Researcher: The target is a DUF2795 domain-containing protein from Nocardia: MAGQTNPIQIEKYLGGVNYPVGRDVLVATAKKHSAPPAVIKVLEELPASETFDGPVQVSEATGPLT

The starting binder is an antibody Fv: VH: EVKLVESGGGLVKPGGSLKLSCAASGFTFSKHGMSWVRQTPEKRLEWVATIGTLEDSFYSLDSVKGRFTFFRDNARNTLYLQMSSLRSEDTAMYFCSRNSPGLLGRYWGQGTLVTVSS VL: DVLMTQTPLSLPVGLGDQASISCRSSQSVVNLYGNTYLEWYLQKPGQSPKLLIYKASNRLSGVPDRFSGSGSGTDFTLKISRVEAEDLGVYYCFQYLHAPDTFGGGTKLEIK

The two are predicted to dock like this:
Amino acid sequence: MAGQTNPIQIEKYLGGVNYPVGRDVLVATAKKHSAPPAVIKVLEELPASETFDGPVQVSEATGPLT
Amino acid sequence: EVKLVESGGGLVKPGGSLKLSCAASGFTFSKHGMSWVRQTPEKRLEWVATIGTLEDSFYSLDSVKGRFTFFRDNARNTLYLQMSSLRSEDTAMYFCSRNSPGLLGRYWGQGTLVTVSS
Amino acid sequence: DVLMTQTPLSLPVGLGDQASISCRSSQSVVNLYGNTYLEWYLQKPGQSPKLLIYKASNRLSGVPDRFSGSGSGTDFTLKISRVEAEDLGVYYCFQYLHAPDTFGGGTKLEIK
Repeated sequence: MAGQTNPIQIEKYLGGVNYPVGRDVLVATAKKHSAPPAVIKVLEELPASETFDGPVQVSEATGPLT
Repeated sequence: EVKLVESGGGLVKPGGSLKLSCAASGFTFSKHGMSWVRQTPEKRLEWVATIGTLEDSFYSLDSVKGRFTFFRDNARNTLYLQMSSLRSEDTAMYFCSRNSPGLLGRYWGQGTLVTVSS
Repeated sequence: DVLMTQTPLSLPVGLGDQASISCRSSQSVVNLYGNTYLEWYLQKPGQSPKLLIYKASNRLSGVPDRFSGSGSGTDFTLKISRVEAEDLGVYYCFQYLHAPDTFGGGTKLEIK
């Protein structure tokens, strides 16, 4: 991948997260980094009870909406 | 050893209030999300709420919204459930559980019984 | 809400027999990338539920290998290859992909 195949990449708004974390930390971090409302909405739709081990698990859970 | 101990259950009339506690030990409480799960007399299990690590971060059943308040005290390693406007259908054994990476219900308390009866 | 339907409601077995418990969900509990948000619990009388299987097929550490989980999408099965007395109790399936998280109604595994 040349790094330009996705119009919005959620990971660019999730820097500095100390995994594992839940959805609340992901949403708070994205807001702190000024993520667009579309990114916030995708994060808010993650499984409420899931704890994410790292960025790969977040990417797998957010799917093609990123 | 991860240990969770619920307390504060009892008998209360409809419309009443009760505050449940879940005392946690054996892990860094402030870094883990928590859940409340209840079991009715008919042995049905219901997930009630997930409580995150951030202030006021929770998600709960619609049927308890506005009646149940969830909060945590990281200094005391304790999760709380304040119940109000209790109904007979809230009668259950209430368990707390610690959320875990990649799985949910590995660690449970023993439960505390809430009975709502005229 | 996702309805989790377990069958049978009661399952009498002889010790040493195989047992098979079905769980069907009203929506898929597998996300777009194949992650499965399906767990199996055993509750013995007077005890809290105990996690046996996570992600449909992974045994929790300490769970005997006579327990196996399988399935995908909306159809899941828990099998016990040789039932022992310690296996008796009520089994619940559970999903947490779709809020609110929901349990199945339970399957009571009992002697006979």

How does it sit?

Modeller: All structures and outcomes here are predictions, untested by experiment. Numbering runs sequentially along each chain. CDR-H2 meets the target's helical Asp24 and Val25, while CDR-L1 lies against target Glu60, Gly63 and Pro64. Both chains surround the target's Pro47–Thr51 loop, whose Ser49 hydrogen-bonds to heavy-chain Thr50 and light-chain Asp101.

Researcher: What do heavy-chain S57L and light-chain N35D do?

Modeller: They rank far worse, so the parent sequence stays. Heavy-chain Ser57 hydrogen-bonds to target Asp24, which leucine's side chain cannot do, and the new aspartate may repel nearby target Glu60. No reliable pose emerges to check either idea.

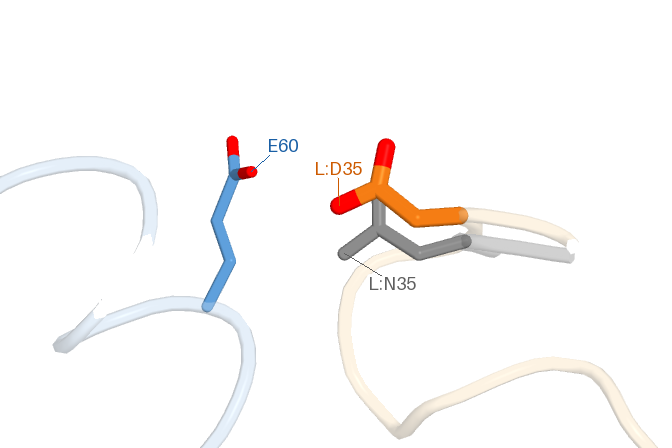
Light-chain N35D is overlaid on the earlier pose near target Glu60, with the old side chain gray, the new orange and the target blue. Throughout, dashed lines are the polar contacts of just the one model drawn; the discussion ignores those that don't recur across predictions.

Researcher: And heavy-chain T53A and L54Y with light-chain Y33N?

Modeller: They underperform badly in silico and are dropped. Both original heavy-chain residues bond through their backbones to target Asp24, and light-chain Tyr33 covers target Glu60, Gly63 and Pro64. Asparagine probably covers less, though the variant's placement is uncertain.

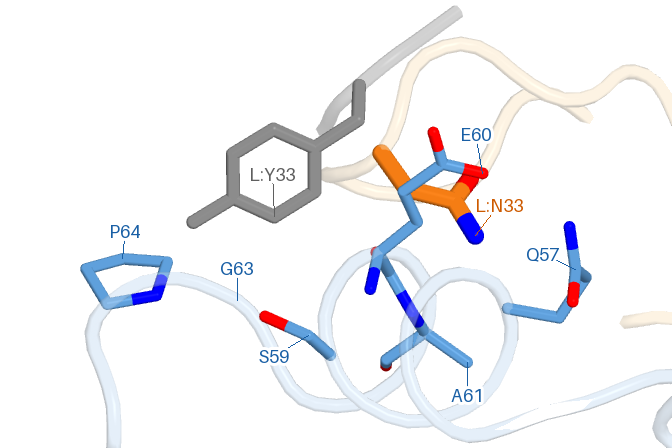
Light-chain Y33N is overlaid on the earlier pose beside target Glu60, Gly63 and Pro64.

Researcher: What about heavy-chain G52E, L54I and S100L?

Modeller: This round also ranks far worse and is discarded. Heavy-chain Gly52 and Leu54 adjoin target Asp24, and heavy-chain Ser100 grazes target Thr51. Glutamate might crowd and repel that aspartate, but there is no dependable pose.

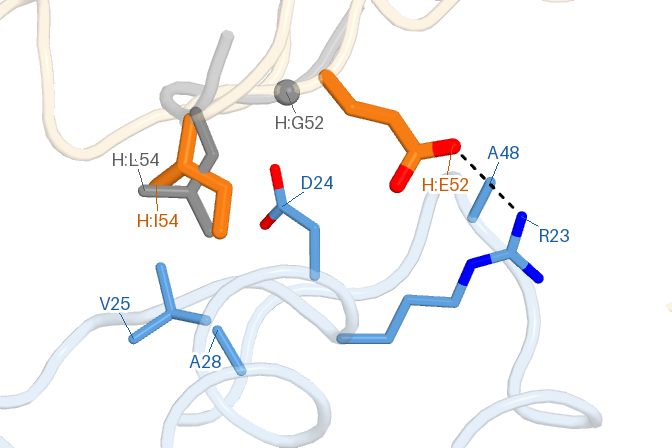
Heavy-chain L54I and G52E appear with target Asp24, Val25 and Ala28.

Researcher: Heavy-chain S57V with P101A?

Modeller: The pair is expected to hurt greatly and is not kept. The new contacts are unclear, but valine lacks the hydroxyl that bonds to target Asp24, and alanine lacks the ring resting on target Pro20, Thr51 and Asp53.

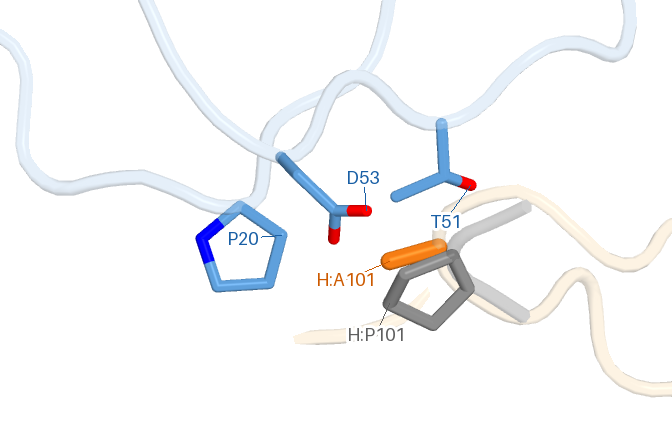
Heavy-chain P101A is overlaid on the earlier pose by target Pro20, Thr51 and Asp53.

Researcher: Heavy-chain S57R with light-chain Y37N?

Modeller: It ranks far worse, leaving the starting design in place. Arginine could in principle replace serine's bond to target Asp24 with a salt bridge, yet no convincing pose appears. Losing light-chain Tyr37, which contacts target Pro47 and hydrogen-bonds to target Glu50, may contribute.

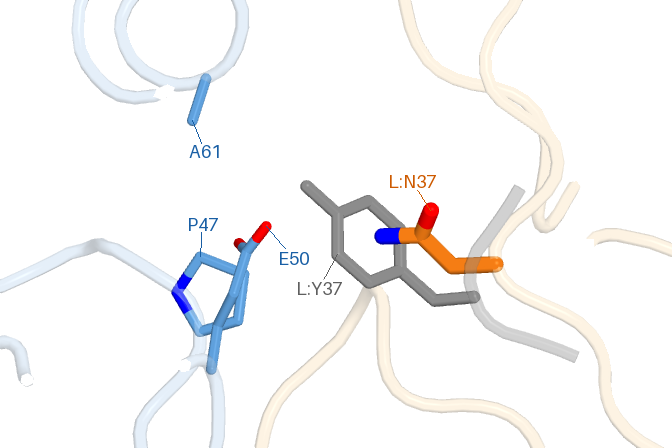
Light-chain Y37N is overlaid on the earlier pose near target Pro47 and Glu50.

Researcher: How about heavy-chain G33V and G52S with light-chain L32R?

Modeller: This ranks better and becomes the parent sequence. Where the glycines offered little contact, valine now rests on target Ser49 and serine hydrogen-bonds to target Asp24. Arginine trades leucine's packing against target Pro64 for a salt bridge with target Glu45.

Heavy-chain Thr53 and Leu54 lose their backbone bonds to target Asp24, while heavy-chain Asn99 and light-chain Asn31 gain bonds to the target backbone at Ser49 and Ala61, respectively. Filling gaps and pairing charges plausibly help, but no edit can be credited alone.

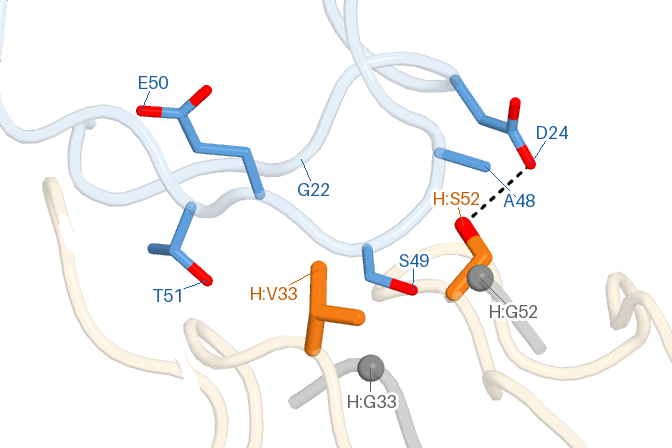
Heavy-chain G33V and G52S appear with target Asp24 and Ser49.

Researcher: Light-chain Y33F and L60F?

Modeller: They rank about the same and are not adopted. Light-chain Phe33 loses tyrosine's bond to the target's Thr62 backbone but keeps its packing and reaches target Val42, suggesting the hydroxyl is dispensable. Light-chain position 60 has no lasting target contact either way.

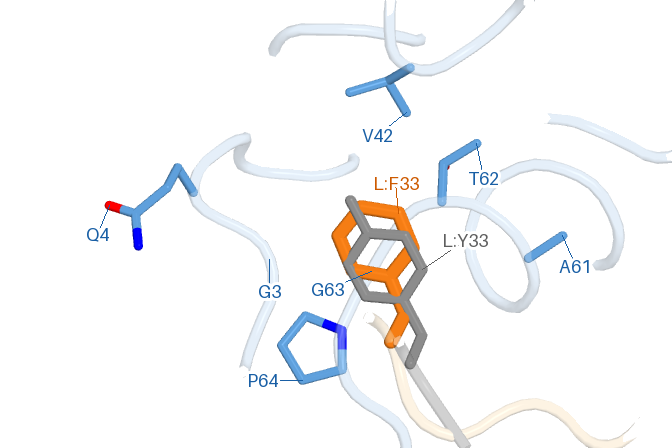
Light-chain Y33F is shown with target Val42, Thr62 and Gly63.

Researcher: Heavy-chain Y59P with light-chain Y33D and N35Y?

Modeller: The set underperforms heavily in silico and is dropped. Proline forfeits tyrosine's hydrogen bonds to target Arg23 and Asp24. Light-chain Asp33 touches target Ala61 instead of Thr62 and Gly63, and light-chain Tyr35 loses asparagine's bond to the target's Glu60 backbone. Any of these losses could matter.

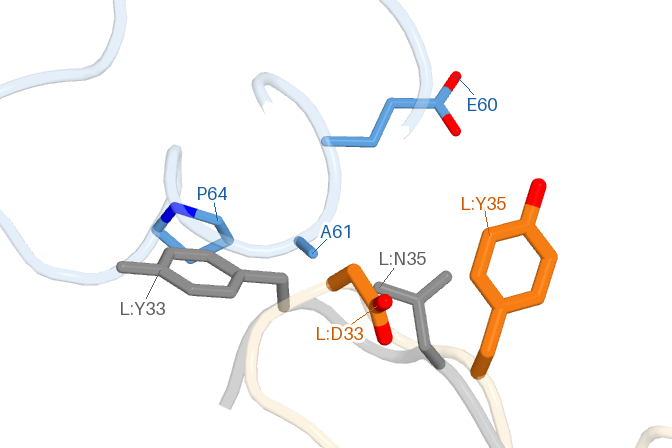
Light-chain Y33D and N35Y appear near target Glu60 and Ala61, with the old binder overlaid on the new pose.

Researcher: Heavy-chain L54P with light-chain Y96M and D101Y?

Modeller: They rank far worse and are set aside. The original residues respectively cover target Asp24 and Val25, lean on target Pro47 and hydrogen-bond to target Ser49. Proline may distort CDR-H2 and tyrosine may crowd the target loop, but the variant cannot be placed reliably.

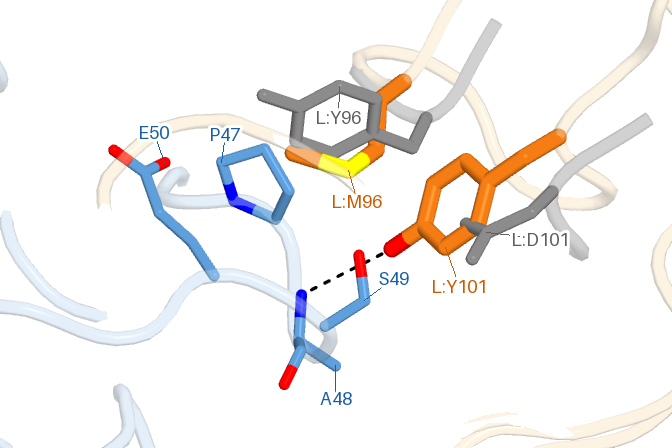
Light-chain Y96M and D101Y appear with target Pro47 through Glu50.

Researcher: Heavy-chain S100G with light-chain Y33W?

Modeller: This pair outperforms the parent sequence in silico and is carried forward. Tryptophan gives up the bond to target Thr62 but spreads across target Thr62, Gly63 and Pro64, a stretch that may suit a broader ring. Glycine, like serine, only brushes target Thr51, although an effect on loop shape remains possible.

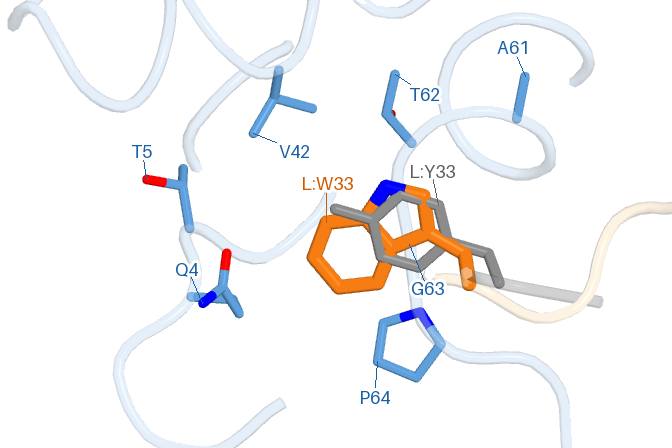
Light-chain Y33W is shown with target Thr62, Gly63 and Pro64.

Researcher: Light-chain W33Y and Y37F?

Modeller: They rank worse, so neither stays. Light-chain position 33 still covers target Thr62 through Pro64, and light-chain position 37 still meets target Pro47. The contacts do not explain the decline.

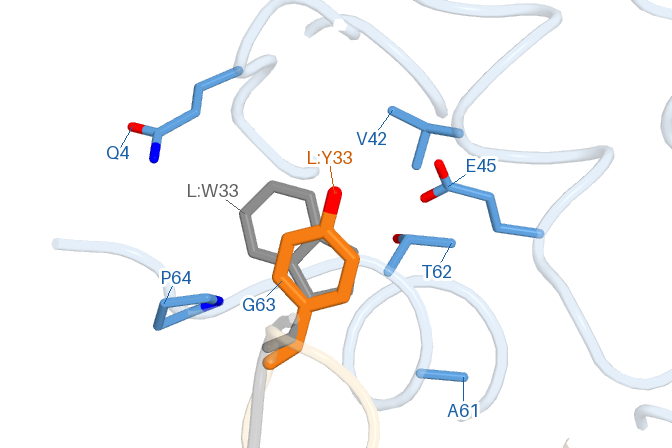
Light-chain W33Y is shown with target Thr62, Gly63 and Pro64.

Researcher: What do heavy-chain H32F and T53D do?

Modeller: They are expected to help, and both join the parent sequence. Phenylalanine keeps histidine's contact with target Thr51 and adds target Pro20, a plausible partner for a nonpolar ring. Aspartate keeps threonine's bond to the target's Gly22 backbone and adds packing against target Val25. Heavy-chain Gly102 also gains a backbone-to-backbone bond with target Thr51. The two edits' shares cannot be separated.

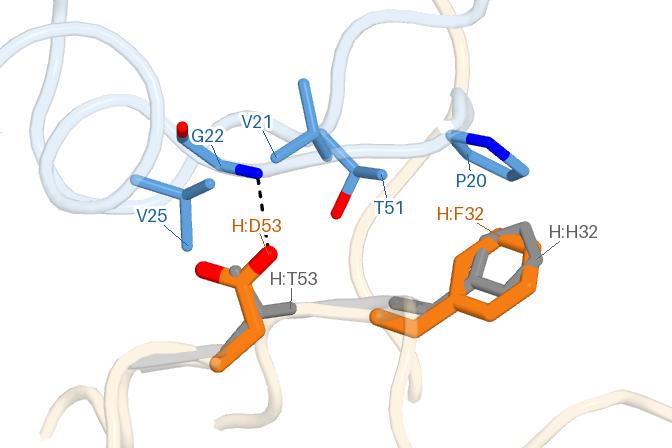
Heavy-chain T53D and H32F appear with target Pro20, Gly22, Val25 and Thr51.

Researcher: Heavy-chain S52N and L54Y with light-chain Y96H?

Modeller: This round ranks far worse and is discarded. The heavy-chain replacements keep most contacts, though heavy-chain positions 52 and 59 stop packing against target Asp24. Histidine only skims target Pro47 and Glu50, where tyrosine lay closely. Looser packing at both patches may be responsible.

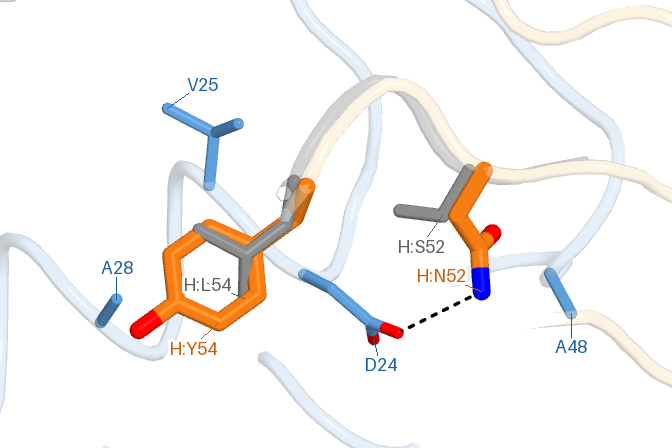
Heavy-chain L54Y and S52N appear with target Asp24, Val25 and Ala28.

Researcher: Heavy-chain S52N with light-chain N31S and W33F?

Modeller: They underperform in silico and are not kept. The new asparagine still bonds to target Asp24, and phenylalanine matches tryptophan's current contacts with target Val42, Thr62 and Gly63. However, light-chain Ser31, perhaps too short, loses the bond to target Ala61, and heavy-chain Gly102 loses its bond to target Thr51.

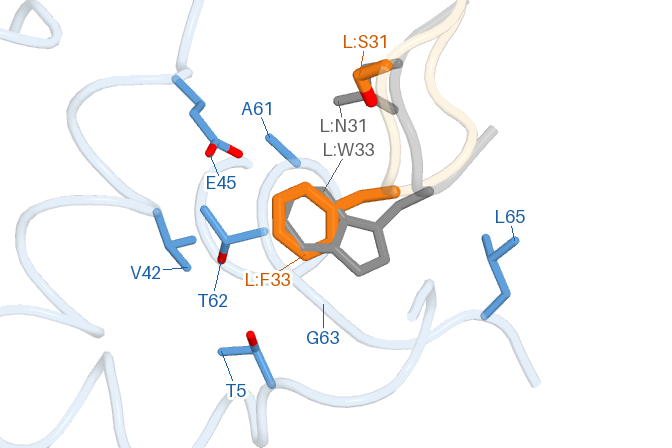
Light-chain W33F and N31S appear with target Val42 and Ala61 through Gly63.

Researcher: Heavy-chain N99Y and G102D?

Modeller: They are expected to hurt substantially, so the parent sequence stands. Tyrosine stays against target Ser49 but loses asparagine's bond to its backbone. Aspartate loses glycine's backbone bond to target Thr51 and sits near target Glu60's fellow acid in the central loop, Glu50. Close backbone pairing here seems to matter.

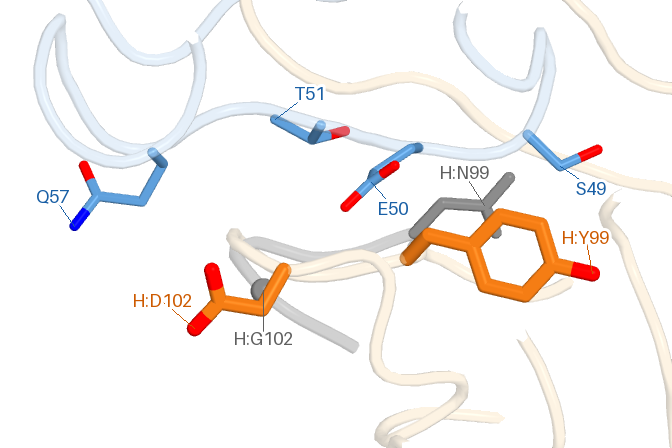
Heavy-chain N99Y and G102D appear with target Ser49, Glu50 and Thr51.

Researcher: Heavy-chain L104A with light-chain Y37G and Y96H?

Modeller: These rank far worse and are dropped. Alanine loses leucine's contact with target Ser49, glycine loses tyrosine's with target Pro47, and histidine hardly reaches the loop. The smaller side chains probably leave it poorly enclosed.

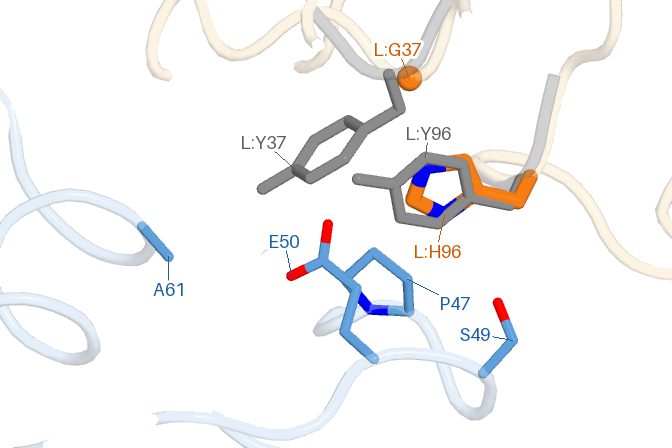
Light-chain Y96H and Y37G appear with target Pro47, Ser49 and Glu50.

Researcher: Heavy-chain S57G with light-chain D101W?

Modeller: The pair underperforms sharply in silico and is not adopted. Glycine gives up a marginal contact with target Asp24. Tryptophan lies against target Ala48 and Ser49 but sacrifices aspartate's hydrogen bond to the latter. Heavy-chain Val33 and light-chain Asn31 also lose hydrogen bonds, suggesting a wider shift in fit.

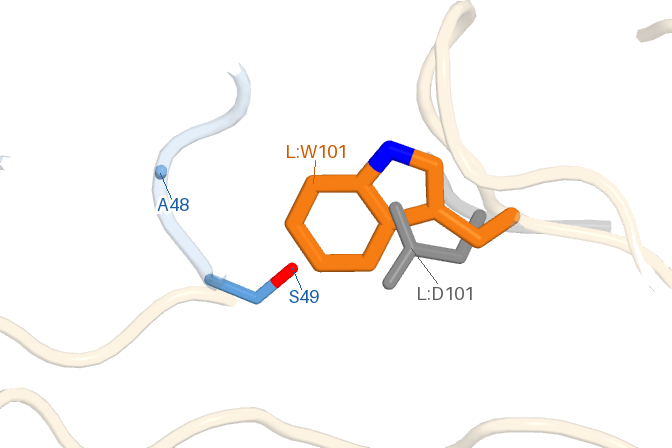
Light-chain D101W is shown with target Ala48 and Ser49.

Researcher: Which design comes out best overall?

Modeller: It combines heavy-chain H32F, G33V, G52S, T53D and S100G with light-chain L32R and Y33W. It ranks far better than the start, with a confidently predicted interface: VH: EVKLVESGGGLVKPGGSLKLSCAASGFTFSKFVMSWVRQTPEKRLEWVATISDLEDSFYSLDSVKGRFTFFRDNARNTLYLQMSSLRSEDTAMYFCSRNGPGLLGRYWGQGTLVTVSS VL: DVLMTQTPLSLPVGLGDQASISCRSSQSVVNRWGNTYLEWYLQKPGQSPKLLIYKASNRLSGVPDRFSGSGSGTDFTLKISRVEAEDLGVYYCFQYLHAPDTFGGGTKLEIK

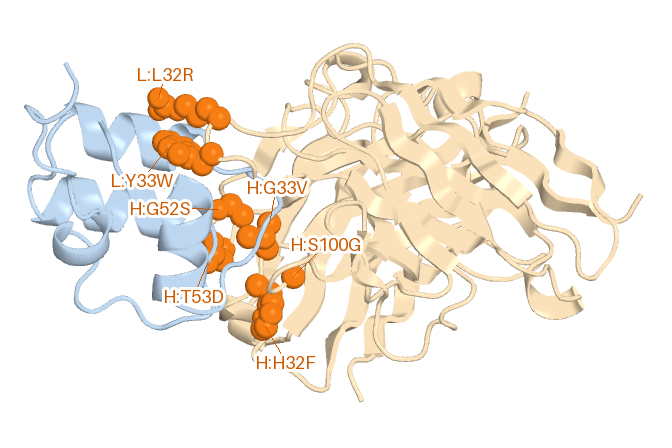
The final complex shows the target in pale blue and the binder in pale orange, with side chains changed from the start as orange spheres.

Researcher: What does this target want from a binder?

Modeller: The predictions favor enclosing the target's Pro47–Thr51 loop. That means compact hydrogen-bonding partners for its Ser49 (heavy-chain Thr50 and Asn99, light-chain Asp101), nonpolar or aromatic walls (heavy-chain Phe32, Val33 and Leu104, light-chain Tyr37 and Tyr96) and backbone pairing through heavy-chain Gly102.

Around target Gly22 to Val25, they favor polar heavy-chain Ser52, Asp53 and Tyr59 beside nonpolar Leu54. On the light chain, they favor positive Arg32 opposite target Glu45, a broad ring at position 33, and asparagines at 31 and 35 to meet the target backbone.

Because the edits come in groups, individual preferences are inferences. Still, the predictions argue against shrinking the walls, swapping target Ser49's polar partners for bulky rings, putting proline at heavy-chain 54 or 59, or replacing heavy-chain Ser57.